# A nanobody against a Drosophila TsetseEP domain-containing protein

A methionine stood out at this site on the Drosophila TsetseEP domain-containing protein, part of a largely helical surface that mixed oily side chains with acidic ones. The binder was a 122-residue nanobody. All structures and binding effects described here were computed, not measured.

Target sequence: MWRLVLLLSILQSAYTNPITPCEKLHTVMVLEITAFTKKALNEGVELLQRVIDNAELLELSDIDRIMLEQFAEFIESRRHAVDSEELSDLLEELVELLDLEDVSQELDECENPVAKLLRQYGFDTFEKNLEKQLRTFIERTEYHVEAYLKRQYAKDSEMPTWFTEFQKENDIERKYLMFLEVLENIDC

Starting nanobody: QVQLVESGGGLVQAGASLRLSCAASGSSVNSRLGLMGWYRQAPGKQRELVAAIRSSSGRTNYADSVKGRFTISRDRAKNMVYLQMNSLKPEDTAVYYCNFVDLRVFDFKESWGQGTQVTVSS

The two are predicted to dock like this:
Amino acid sequence: MWRLVLLLSILQSAYTNPITPCEKLHTVMVLEITAFTKKALNEGVELLQRVIDNAELLELSDIDRIMLEQFAEFIESRRHAVDSEELSDLLEELVELLDLEDVSQELDECENPVAKLLRQYGFDTFEKNLEKQLRTFIERTEYHVEAYLKRQYAKDSEMPTWFTEFQKENDIERKYLMFLEVLENIDC
Amino acid sequence: QVQLVESGGGLVQAGASLRLSCAASGSSVNSRLGLMGWYRQAPGKQRELVAAIRSSSGRTNYADSVKGRFTISRDRAKNMVYLQMNSLKPEDTAVYYCNFVDLRVFDFKESWGQGTQVTVSS
């Protein structure tokens, strides 16, 4: 929600005033999460578009048609999204739309036709790529935070303690949530 | 689990109006991907979608046979869904069912009411 305002403030400061090391780290963290978010959304849009394109000749129920309408609306929303808050809201919507947080693993024989098209046209590849992108994002974050801490030596902040816990965490989805939390609470 | 209770059915003459109500309750009734709708089933026919309204956008869908005559609406605060039926015709005679669907693509879940009879005499 406040991410866009914070990003714009930091970038403007860089053009007019010297950036402190804390502000530089914050800027990099915002840029990394934004790049991850855009890439995830763009790949999601491509998947949803493939499903829509390949559903045109199928005889679908009214409910299945409504699901496809939701996909088309999502694609349109992505086309018009420009700021960080809009992108973040869309990522949350994509997560819900495709149930990405659930360890979904009931192969339901009565699975609806739209779900079957998603699986046929690359849902498993999309999930695998998303995980890979998340791991890359985490690795880049660790690199930048570690470099910052070596220079600043825990200067009256929670960052060294947070980073120790971040490195201990093995679940990449939990690491992502830890990143979002610290990003909201950074006080430079 | 969503529970649905319909009301407002009855016997009316052609050209009259009726308003059906559906009271919804349960933990997922306000799901962002929720779809509330009305279906009908005439004797000897398959159940058909009449109107639906999406929880998040408020966007509506109507069967061609009722466009311009029927209006679906929702009161989110009271968890009520309404079907205003104007210019009723004998062919609108059916049992009308309230329906809720959570439109999660991989975990599709549906709930139905018990139905309310609408009879339109000529």

Numbering is sequential along each chain, not an antibody scheme. Each mutant was made from the best design so far, and only predicted improvements were carried forward.

## CDR2 and CDR1 along the I66 helix

The first swap was R54→I in CDR2, where the arginine formed salt bridges with target E69 and E73 and lay against Q70. Should this swap be made, the prediction ran, recognition would deteriorate sharply. Isoleucine kept only the Q70 contact, and binder N61 lost its hydrogen bond to E69. This acidic patch probably needed a positive partner.

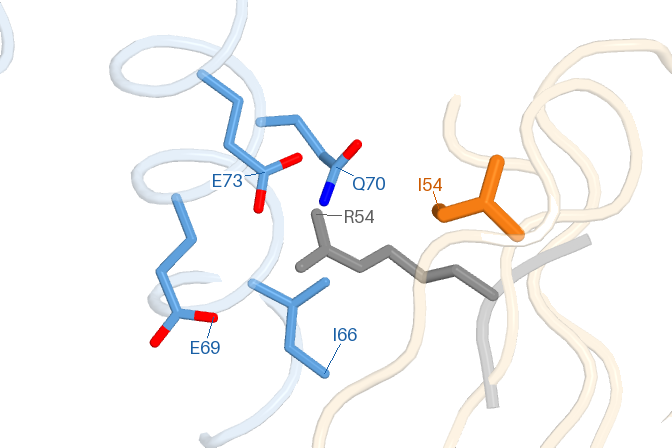
R54→I near target I66, E69, Q70 and E73, with the old side chain gray, the new one orange and target residues blue. Each close-up shows one of several predicted models, with close polar atoms joined by dashes; the text counts only contacts that most of the models share.

L35→Y changed a CDR1 leucine that rested on target I66. The computed verdict on binding was strongly unfavorable. Tyrosine still touched I66, but binder N61 no longer did, suggesting that the larger ring disturbed a close fit.

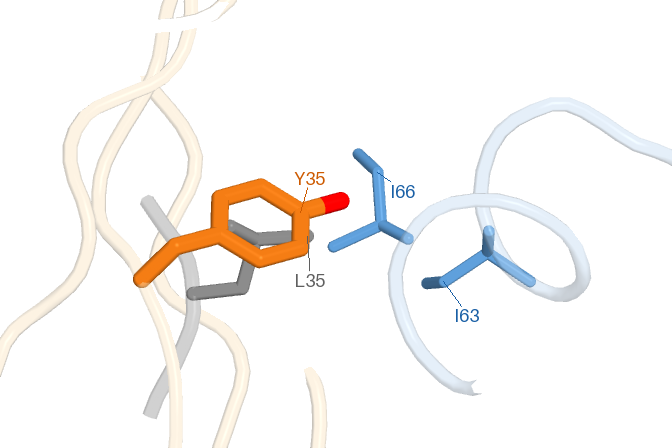
L35→Y beside target I63 and I66.

## The CDR3 tip and the CDR2 flank

V105→Y replaced a CDR3 valine that nestled against target V114, A115 and L118 while its backbone hydrogen-bonded to N112. The predicted effect on binding was negative. Tyrosine found no stable contact, and binder F106 left target L98, R119 and F123 for M67, while binder F108 picked up N112. The ring was probably too bulky for the valine's seat.

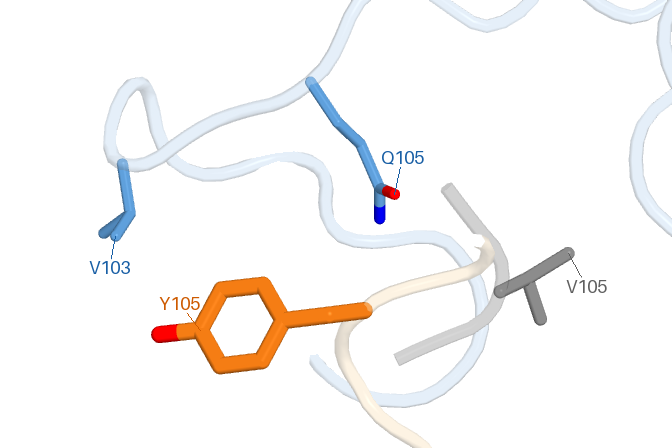
V105→Y near target V103 and Q105, with the old binder laid onto the new pose.

N61→R altered a CDR2 asparagine that touched target I66 and hydrogen-bonded to E69. Computed against the best design so far, the outcome was negative for binding. Arginine kept I66 and formed a salt bridge with E69, but binder R54 lost its own bridge there. The new charge may merely have competed for an occupied partner.

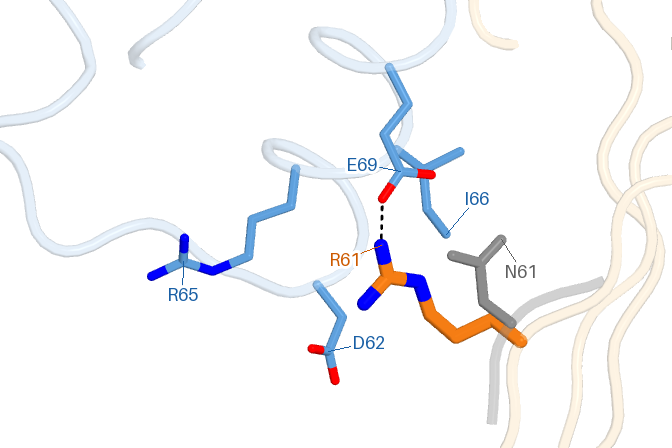
N61→R among target D62, R65, I66 and E69.

F106→Y added a hydroxyl to the CDR3 ring lying against target L98, A115, L118, R119 and F123. The model indicated impaired binding. Tyrosine retained L98 and F123 but traded the others for target D99, L107 and C110, and binder V105 replaced L103 against target M67. Burying a hydroxyl is costly, which could explain the shift.

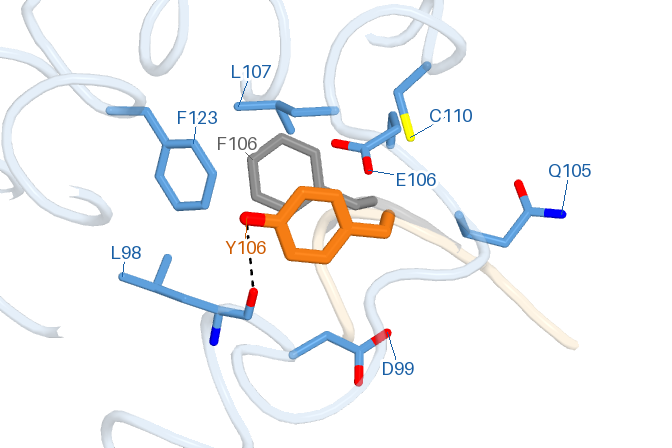
F106→Y with target L98, D99, L107, C110 and F123.

L103→Y exchanged the CDR3 leucine that leaned on target M67. According to the prediction, it made the binder far worse at holding the target. The mutant could not be placed reliably, so crowding by the ring remained only a guess.

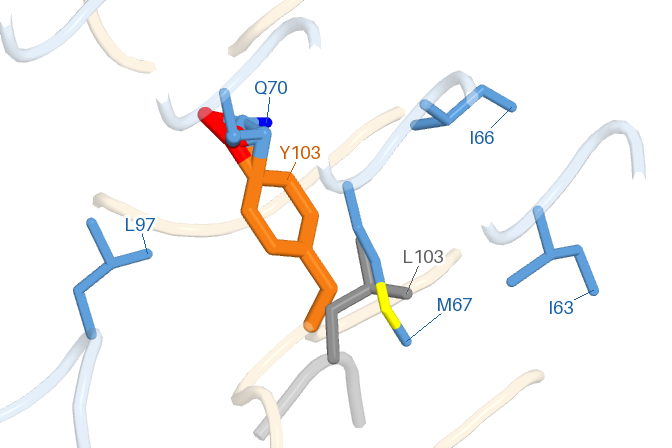
L103→Y near target I63, I66, M67, Q70 and L97.

R54→Y revisited the arginine paired with target E69 and E73. With this swap, recognition was expected to deteriorate greatly. No trustworthy arrangement of the complex emerged. Tyrosine and isoleucine differ in shape but both lack charge, making lost electrostatic attraction a plausible common cause.

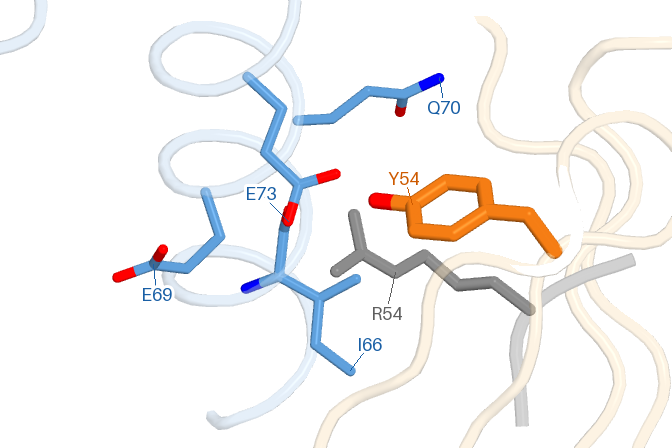
R54→Y facing target I66, E69, Q70 and E73.

## CDR3 beside I63 and M67

F108→K, still made on the starting design, replaced a CDR3 ring that touched target I63 and M67. The predicted binding verdict was favorable, and the swap was kept. Lysine formed a salt bridge with target D64 while still touching M67. Binder V105 gained contact with target M67 and L97, although binder R54 lost Q70. Lysine probably suited this boundary because its hydrocarbon stem can lie on an oily surface while its charged tip reaches an acid.

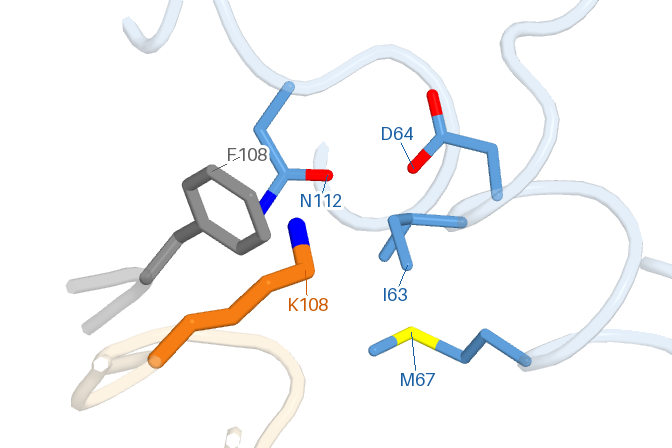
F108→K with target I63, D64, M67 and N112.

## CDR1 along the E96 helix

L33→N, made with K108 in place, changed a CDR1 leucine lying on target E96 and L97. Its modelled effect on binding was negative. Asparagine hydrogen-bonded to target Q70 instead, binder V105 lost its packing and backbone bond with L97, and binder R32 lost a hydrogen bond to target D89. The polar contact apparently did not repay the lost hydrophobic cover.

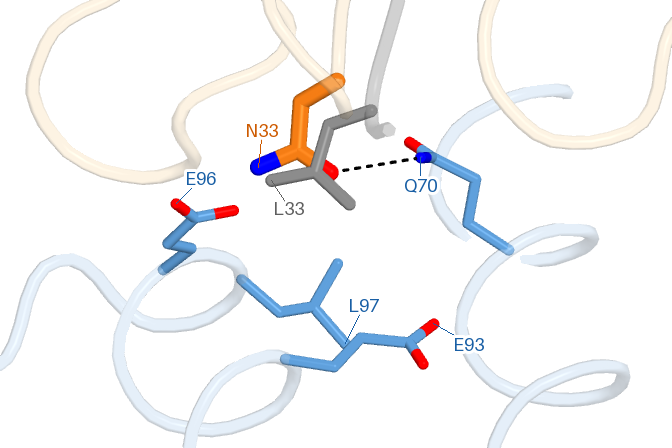
L33→N near target Q70, E93, E96 and L97.

R32→A shortened the neighboring arginine, which made salt bridges with target E92 and E96, touched E93 and bonded to the D89 backbone. Against the best design so far, the computed outcome was negative. Alanine held no lasting contact, and binder L103 lost touch with target Q70. Leaving these acids unpartnered was the likely cost.

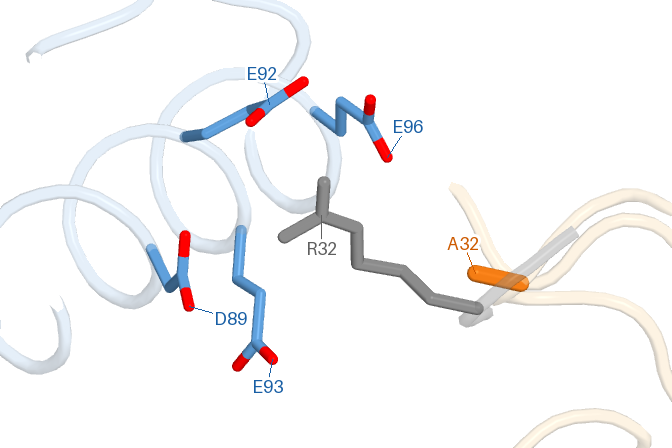
R32→A opposite target D89, E92, E93 and E96.

## The margins of CDR2

S57→R lengthened a serine that only grazed target E73. The model showed essentially unaltered binding, so serine stayed. Arginine hydrogen-bonded to target S77, but such a peripheral bond may gain little over bonding to water.

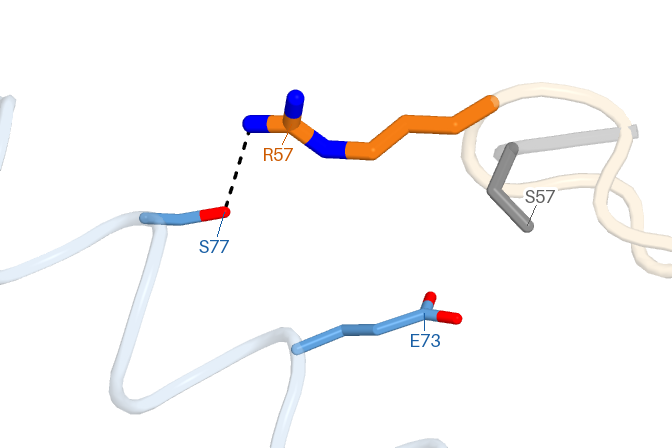
S57→R beside target E73 and S77.

A52→L enlarged an alanine that just brushed target I66. By the prediction, the binder became much worse at holding the target. Leucine only skimmed target D62 and I66, while binder N61 lost I66, R59 lost its packing against target E73, and R32 lost its D89 bond. The added bulk may have wedged the surfaces apart.

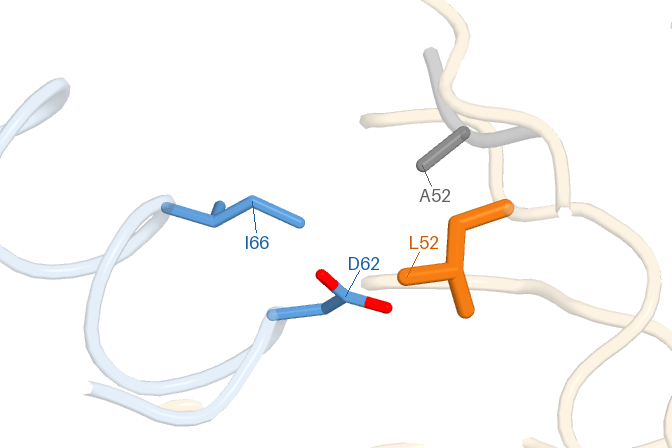
A52→L near target D62 and I66.

## The hydrophobic surface around L97

V105→P returned to the CDR3 valine, which now touched target M67, F71, L97, V114, A115 and L118, with backbone hydrogen bonds to L97 and N112. Recognition was predicted to improve, and proline was carried forward alongside K108. It gave up L97, having no backbone NH to donate, but kept the other partners. Binder V101 gained target I63, and binder L103 gained I66 and a backbone bond to Q70, though R32 lost its D89 bond. Unlike tyrosine, proline is compact, and it may have stiffened the loop in a suitable shape.

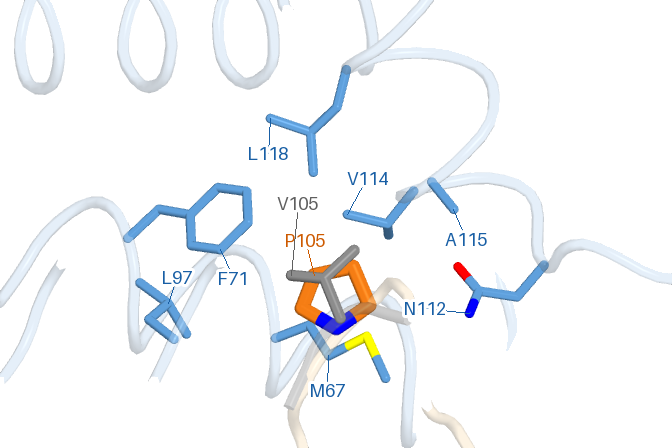
V105→P among target M67, F71, L97, N112, V114, A115 and L118.

L33→F again changed the CDR1 leucine on target E96 and L97. The computed verdict was favorable, making this the best design so far. Phenylalanine preserved those contacts and reached target E93. Together with the asparagine result, this suggested that the position rewarded a broad nonpolar surface, which can cover even the hydrocarbon stems of glutamates.

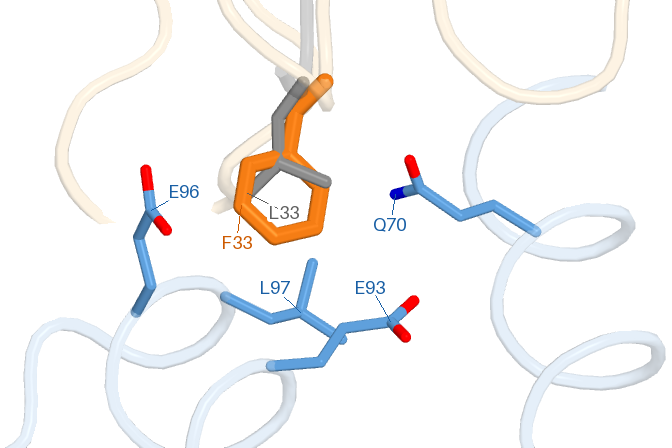
L33→F with target Q70, E93, E96 and L97.

## CDR2 opposite E73

R59→K exchanged an arginine that formed a salt bridge with target E73. The predicted effect on binding was about neutral, and arginine was retained. Lysine made the same bridge, so charge probably mattered more than the group carrying it.

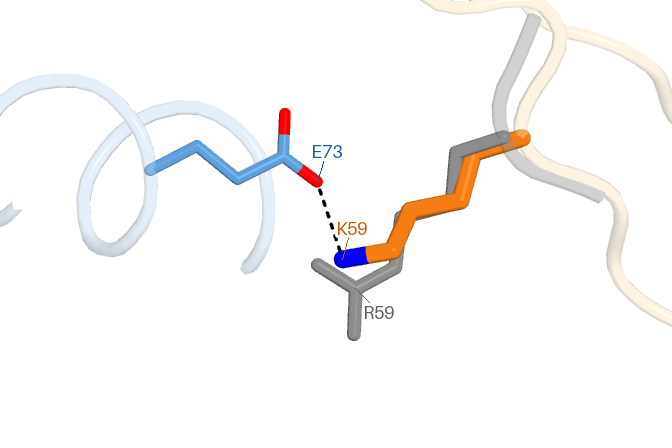
R59→K facing target E73.

## What this target wants from a binder

The best design overall was L33→F + V105→P + F108→K, with a confidently modelled interface and far better predicted binding than the start.

Final nanobody: QVQLVESGGGLVQAGASLRLSCAASGSSVNSRFGLMGWYRQAPGKQRELVAAIRSSSGRTNYADSVKGRFTISRDRAKNMVYLQMNSLKPEDTAVYYCNFVDLRPFDKKESWGQGTQVTVSS

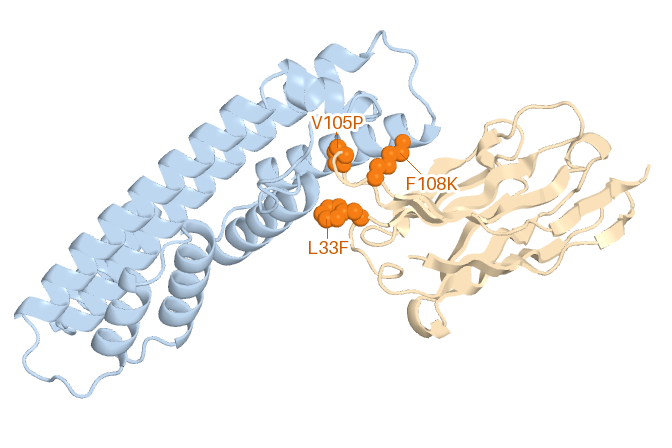
The final complex, with the target pale blue, the binder pale orange and the side chains of L33→F + V105→P + F108→K as orange spheres.

The predictions favored a closely fitted nonpolar core: binder L103 against target M67, a compact proline at 105, and phenylalanines at 106 and 33. Around it they favored positive side chains facing target acids, with R32 at E96, R54 at E73, either arginine or lysine at 59, and K108 at D64.

They argued against removing the charge at binder 32 or 54, placing asparagine at 33, enlarging A52, or putting tyrosine at 35, 103, 105 or 106. Extra positive charge was not enough in itself: it was predicted to help where it reached an unclaimed acid, to do little at 57, and to hurt at 61.